A helical minibinder against a Nitrospirota response regulatory domain

The surface this binder covers is a strip of hydrophobic side chains, including proline, valine, methionine and phenylalanine, bordered largely by glutamates and aspartates. It belongs to a response regulatory domain-containing protein from a Nitrospirota bacterium. Every structure and outcome here is computed, and no binding has been measured.

Target sequence: MSGERILIVEDEAIQGMAAKDVLAKDGYDVMPVPFTGEEAIELIEQSPPDLAIIDITLGDEIDGIQVARHLLKKHKVPIIYLTAHTDDETIDEAKKTEPFGFIYKPCEDRDLLKMVDEALKDTDT

Starting binder: SADAEFYLRGLRRAIARGDARRIRRLLDYIDVHLQKHPSLRDARELLEIARAAGDRRIFRRAVRIVRRAFQ

Predicted structure:
């Protein structure tokens, strides 16, 4: 059985690949990690994920919240936002996409795996 | 690999557009990927792209990435 497809959008290569390795080791089918919103949208249009983990603060014109909005236009996909430190205004905008949850960086691998599992179970059946 | 193909395709586009920030980030991802999954095919393609770019800084970075992956 192939695992669920996971999109991770992260602009820091070490962090993005670390998260990918954690999820892949646990049996998920993790897509290539885009580091800009534009690249994330390209991947989504080719093949949508079953779950998306999105860094809110991407350093580009298309931010993480816009990626989430793009994905949700056509797909019912749980969104988990990664955040380090951001203002209330950005958090309020992210909440409008009704994400499954927020993970505050730095996070432990166990916490990431747990939230992903819970988010996928919530959409199962 | 599909990850390497994704990043290498992106690198070609970023070089053609002259997008220095995107070039830097793609080289970071290629670096991390090749360290974990060394591939002579991917390394050769990286060097080909970097040489064709005609930019000494890009080429030096690509050579360093390949050397790290295979040492």
């Amino acid at each position: 059985m192939s695992g669920e497809r996971i999109l991770i959008v992260e602009d820091e290569a070490i962090q993005g690949m670390a998260a990918k390795d954690v999820l892949a080791k646990d049996g998920y089918d993790v897509m290539p990690v885009p580091f800009t919103g534009e690249e994330a949208i390209e991947l989504i249009e080719q093949s949508p994920p079953d779950l998306a983990i999105i860094d809110i603060t991407l350093g580009d014109e298309i931010d993480g919240i816009q990626v989430a909005r793009h994905l949700l236009k056509k797909h019912k996909v749980p969104i988990i936002y990664l955040t380090a430190h951001t203002d209330d205004e950005t958090i309020d905008e992210a909440k409008k996409t009704e994400p499954f949850g927020f993970i505050y960086k730095p996070c432990e691998d166990r916490d990431l795996l747990k939230m992903v599992d819970e988010a996928l179970k919530d959409t199962d059946t | 690999s599909a990850d390497a193909e994704f990043y290498l395709r992106g690198l070609r586009r970023a070089i053609a557009r002259g997008d220095a920030r995107r070039i830097r980030r793609l080289l970071d991802y290629i670096d991390v990927h090749l360290q974990k999954h060394p591939s002579l095919r991917d390394a050769r393609e990286l060097l080909e792209i970097a040489r064709a770019a005609g930019d000494r800084r890009i080429f030096r970075r690509a050579v360093r990435i390949v050397r790290r992956a295979f040492q």

The binder starts with its first two helices against the target's loop from Pro32 to Phe35 and the neighbouring helices. Each mutant is built on the incumbent, the best design so far, and compared with it. Replacements always refer to the binder.

What happens with p.Phe6Tyr/p.Arg25Lys? The pair is predicted to strengthen binding and becomes the incumbent. In helix 1, Tyr6 keeps the phenylalanine's contacts with target Pro32 and Leu43 but not Pro34. In helix 2, Lys25 still lies against target Phe35, exchanging a salt bridge to Glu12 for a hydrogen bond to the Asp11 backbone. Binder Asp3 leaves target Pro32, and binder Arg17 loses its bridge to Glu38. The contacts do not explain the gain, and neither replacement can be credited alone.

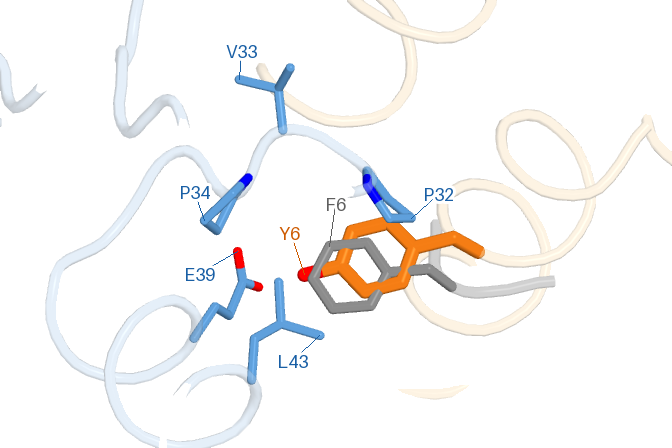
p.Phe6Tyr near target Pro32, Pro34 and Leu43, with the old side chain gray, the new one orange and target residues blue. Dashes in these pictures mark polar contacts in a single prediction; the text goes by what most predictions agree on, which may be fewer bonds.

How does p.Tyr6His/p.Leu26Phe fare? It ranks lower, and the incumbent stays. Tyr6 rested on target Pro32 and Leu43, and Leu26, in helix 2, on Phe35, but the mutant cannot be placed reliably. Histidine may be too polar for the first spot, or phenylalanine too bulky for the second.

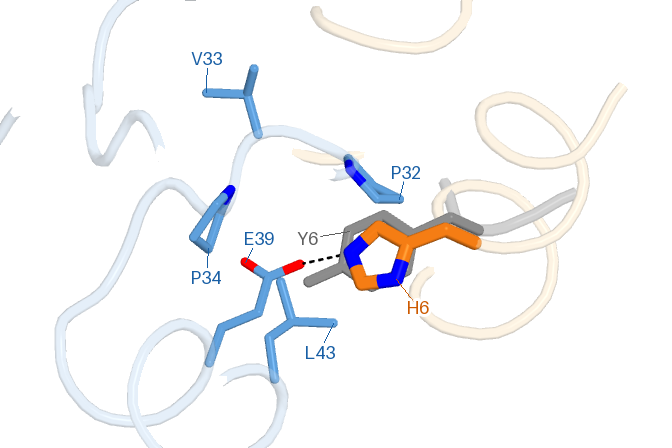
p.Tyr6His with target Pro32, Pro34 and Leu43.

Does p.Tyr7Ile change the picture? It is predicted to weaken binding greatly. Tyr7, in helix 1, hydrogen-bonds to the backbone of target Val33. Isoleucine is shorter and has no hydroxyl, and the model finds no convincing arrangement for the complex. The tyrosine's reach and hydrogen bond probably help fix the binder in place.

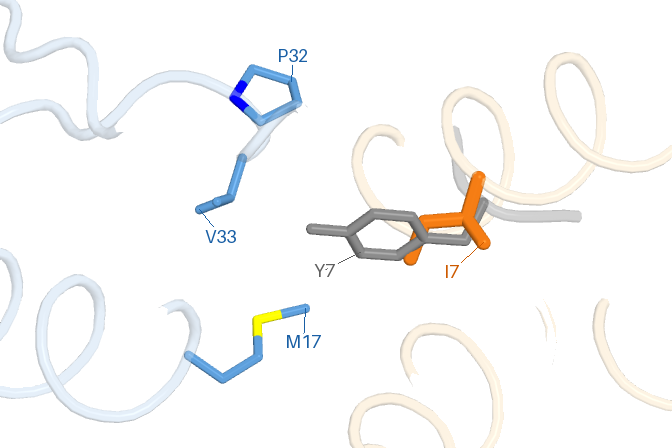
p.Tyr7Ile with target Met17, Pro32 and Val33.

What follows from p.Tyr29Phe? This mutant ranks higher and is carried forward. Tyr29, in helix 2, lay against target Glu12, Ala13, Met17, Val33 and Phe35 and hydrogen-bonded to the Glu10 backbone. Phenylalanine gives up that bond, keeps the packing and also touches Asp11. A partly buried hydroxyl must repay the cost of leaving water, and this one perhaps does not.

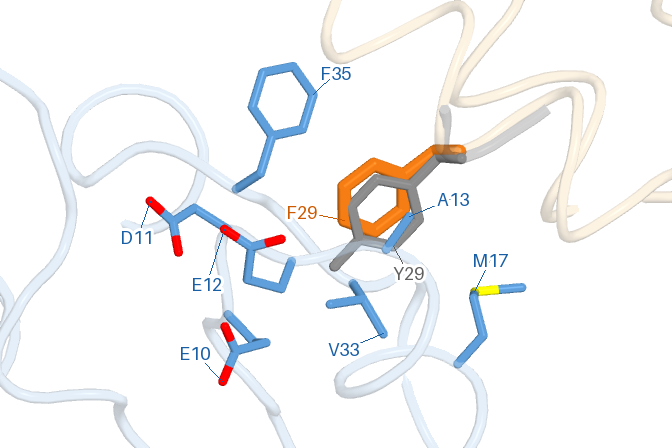
p.Tyr29Phe among target Glu10, Asp11, Ala13, Met17, Val33 and Phe35.

What is the effect of p.Arg13Lys? The ranking is about level, so Arg13 remains. This helix 1 arginine forms a salt bridge with target Glu42, whereas lysine finds no lasting partner. The bridge seems to contribute little, as is common for ion pairs exposed to water.

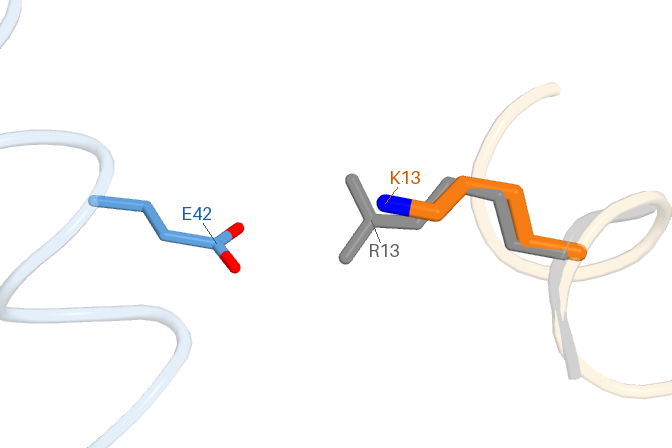
p.Arg13Lys with target Glu42.

And p.Leu40Arg? Predicted binding is essentially unchanged, and the replacement is not kept. Position 40, in helix 3, has no persistent contact with the target as either residue, so the added charge apparently has nothing to pair with.

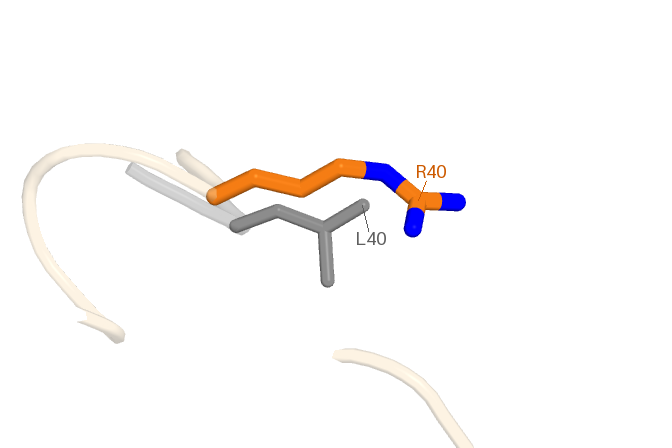
p.Leu40Arg, with no target residue close enough to show.

Where does p.Tyr6Met rank? Roughly alongside the incumbent, which is retained. Methionine keeps the tyrosine's contacts with target Pro32 and Leu43 and adds Pro34 and Glu39. Binder Asp3 gains contacts with target Pro32 and the Val33 backbone, and Tyr7 with Phe35, while Lys25 loses its polar links to Asp11 and Glu12, and Phe29 leaves Val33. These shifts may cancel, and position 6 appears not to need a ring.

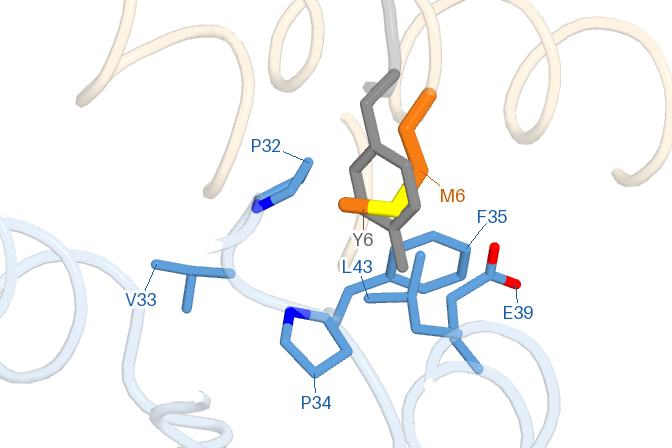
p.Tyr6Met with target Pro32, Pro34, Glu39 and Leu43.

What does p.Tyr7Phe/p.Phe29Trp do? Predicted binding weakens sharply, and no dependable complex emerges. The mutant removes the hydroxyl with which Tyr7 bonds to the target's Val33 backbone, and puts a larger ring where Phe29 fits against Ala13, Met17, Val33 and Phe35. The missing bond, crowding or both could be responsible.

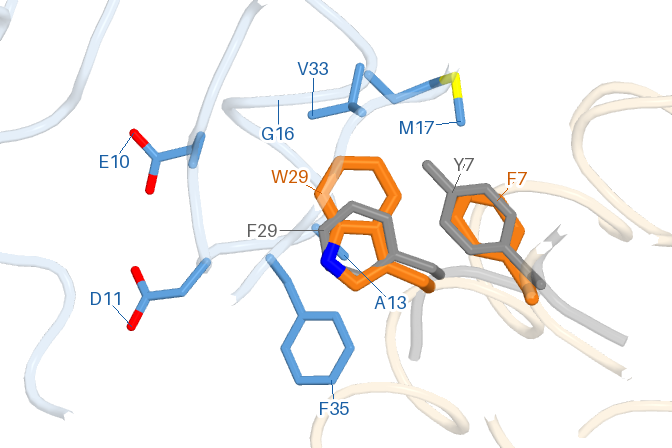
p.Tyr7Phe/p.Phe29Trp with target Ala13, Met17, Val33 and Phe35.

How does p.Leu26Val compare? It is predicted to strengthen binding and becomes the new incumbent. Like leucine, valine touches target Phe35. Binder Tyr6 now also meets Phe35 and hydrogen-bonds to Glu39, and Asp3 returns to Pro32, although Lys25 loses its bridge to Glu12. The shorter side chain may let helix 1 settle more closely around the target's ring.

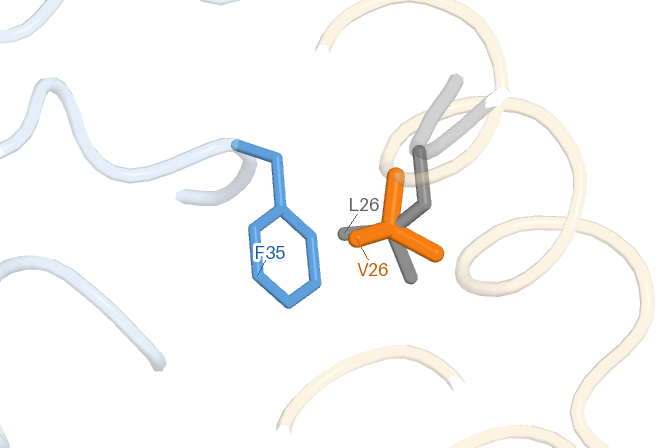
p.Leu26Val with target Phe35.

What comes of p.Arg13Lys/p.Asp42Arg? The mutant ranks far lower. Lys13 preserves the salt bridges that Arg13 now makes with target Glu39 and Glu42, and binder position 42, in helix 3, has no regular target contact before or after. Binder Arg17 loses its bridge to Glu38, which seems too little for such a fall. Since Lys13 was tolerated earlier, suspicion rests on Arg42.

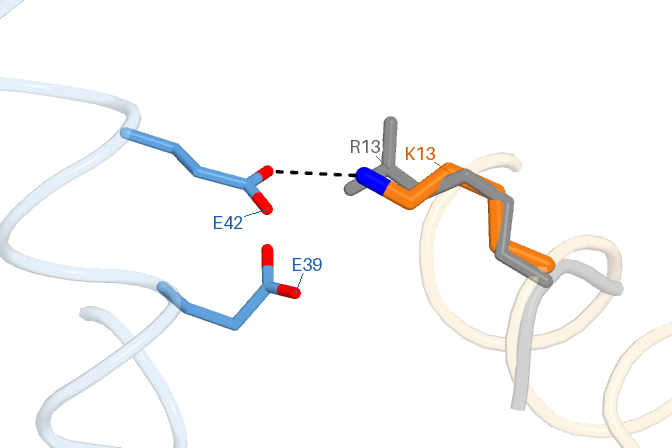
p.Arg13Lys with target Glu39 and Glu42.

What about p.Asp42Arg alone? It too is predicted to weaken binding greatly, so this replacement suffices for the drop. Neither side chain engages the target, and the only contact lost is between binder Tyr7 and the Val33 it packs against. The interface offers little explanation. Possibly the aspartate stabilizes this arginine-rich binder, and reversing its charge disturbs the helices.

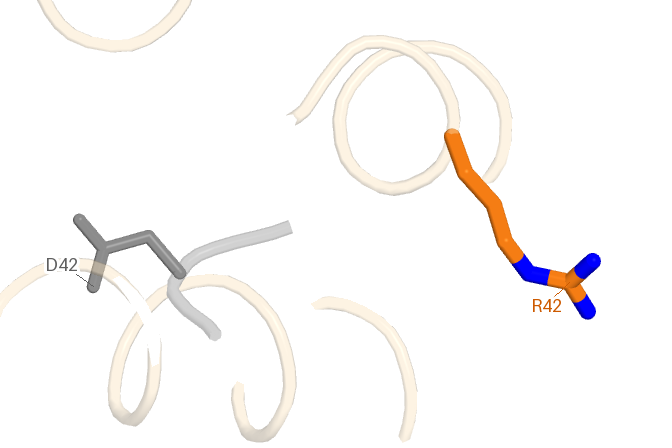
p.Asp42Arg, with the old binder laid onto the new pose and no target residue near enough to draw.

Does p.Phe59Tyr make a difference? Hardly any is predicted, and the incumbent stands. Neither ring at this helix 4 position is in sustained contact with the target. Binder Tyr7 again loses its packing on target Val33, suggesting that this loss alone does not account for the previous result.

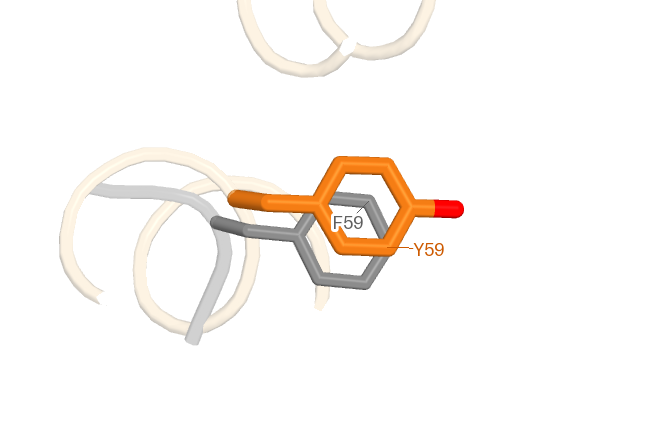
p.Phe59Tyr, with no target residue in range.

How is p.Lys36Arg rated? It ranks about the same and is set aside. Arginine keeps this helix 2 position's salt bridge to target Asp21 and also touches Met17. Binder Phe29 gains target Pro34, but Arg21 loses a hydrogen bond to the Gly59 backbone and Lys25 a bridge to Asp11. Either positive side chain appears to serve.

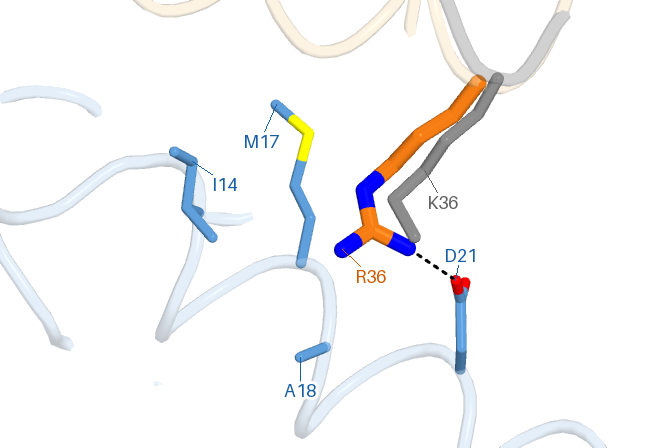
p.Lys36Arg with target Met17 and Asp21.

What results from p.Tyr7Ala? The mutant ranks far below the incumbent and has no trustworthy placement. Tyr7 at this stage lies against target Met17, Val33 and Phe35 while hydrogen-bonding to the Val33 backbone. Alanine's methyl group can supply neither the reach nor the bond, which fits the earlier result with isoleucine.

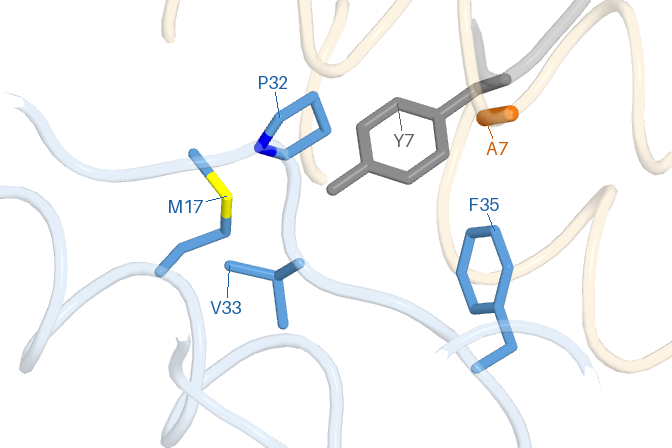
p.Tyr7Ala with target Met17, Val33 and Phe35.

Where does p.Arg13Lys/p.Asp28Val land? Predicted binding stays much as it was, and neither replacement is adopted. Lys13 keeps the bridge to target Glu42 but not Glu39, while position 28, in helix 2, only grazes Ala13 as aspartate or valine. Binder Tyr6 loses its bond to Glu39, and Phe29 gains Pro34. Both replaced positions look peripheral.

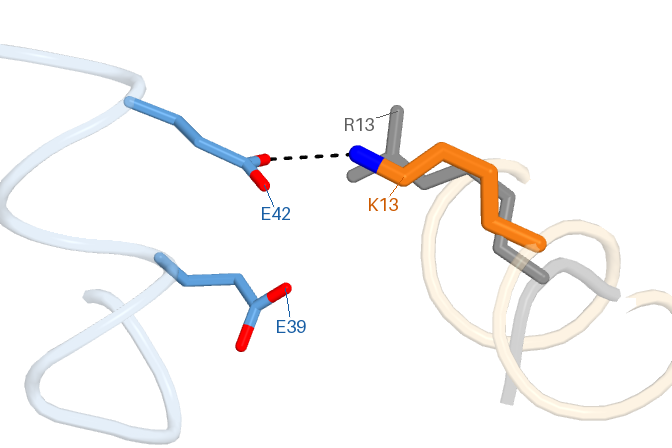
p.Arg13Lys with target Glu39 and Glu42.

What does the model make of p.Phe29Gly? It predicts much weaker binding and cannot settle on a complex. Phe29 covers target Asp11, Ala13, Met17, Val33 and Phe35. Glycine has no side chain to fill that space and also tends to destabilize helices, so both packing and helix 2 may suffer.

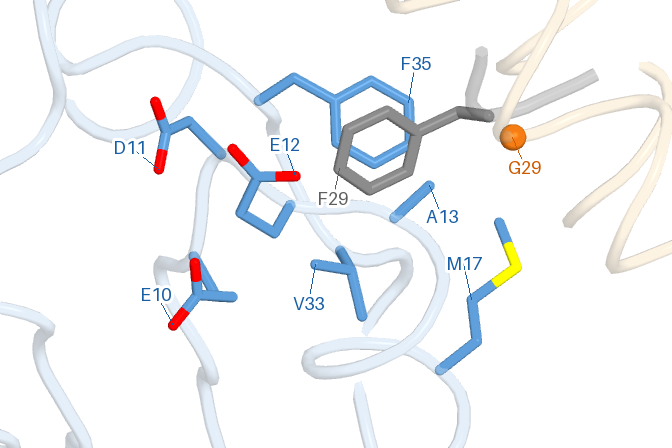
p.Phe29Gly among target Asp11, Ala13, Met17, Val33 and Phe35.

The best design overall carries p.Phe6Tyr/p.Arg25Lys/p.Leu26Val/p.Tyr29Phe. It ranks far higher than the start, and its interface is predicted with confidence.

Final binder: SADAEYYLRGLRRAIARGDARRIRKVLDFIDVHLQKHPSLRDARELLEIARAAGDRRIFRRAVRIVRRAFQ

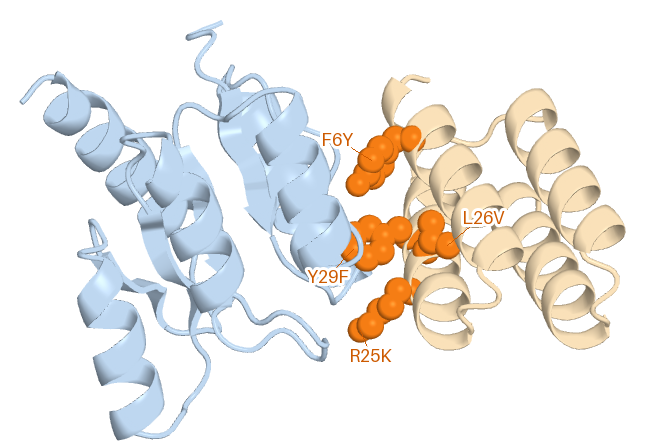
The final complex, with the target pale blue, the binder pale orange and side chains that differ from the start as orange spheres.

The predictions favor a binder that sets aromatic rings against the target's Met17, Val33 and Phe35: tyrosine at position 7, hydrogen-bonded to the Val33 backbone, and phenylalanine at 29. Beside them, they favor valine over leucine at 26, against Phe35, and accept tyrosine or methionine at 6, over Pro32 and Leu43.

Around this core, positive binder side chains meet the target's acidic border: Arg13 with Glu39 and Glu42, Arg17 and Arg22 with Glu38, Arg21 with Asp60, Lys25 with Asp11, and Lys36 with Asp21. Lysine and arginine rank alike at 13 and 36. The predictions argue against isoleucine or alanine at 7, glycine at 29, and the combinations p.Tyr6His/p.Leu26Phe and p.Tyr7Phe/p.Phe29Trp. They also give no reason to add positive charge away from the interface, where arginine brings no gain at 40 and a large predicted loss in place of the binder's Asp42.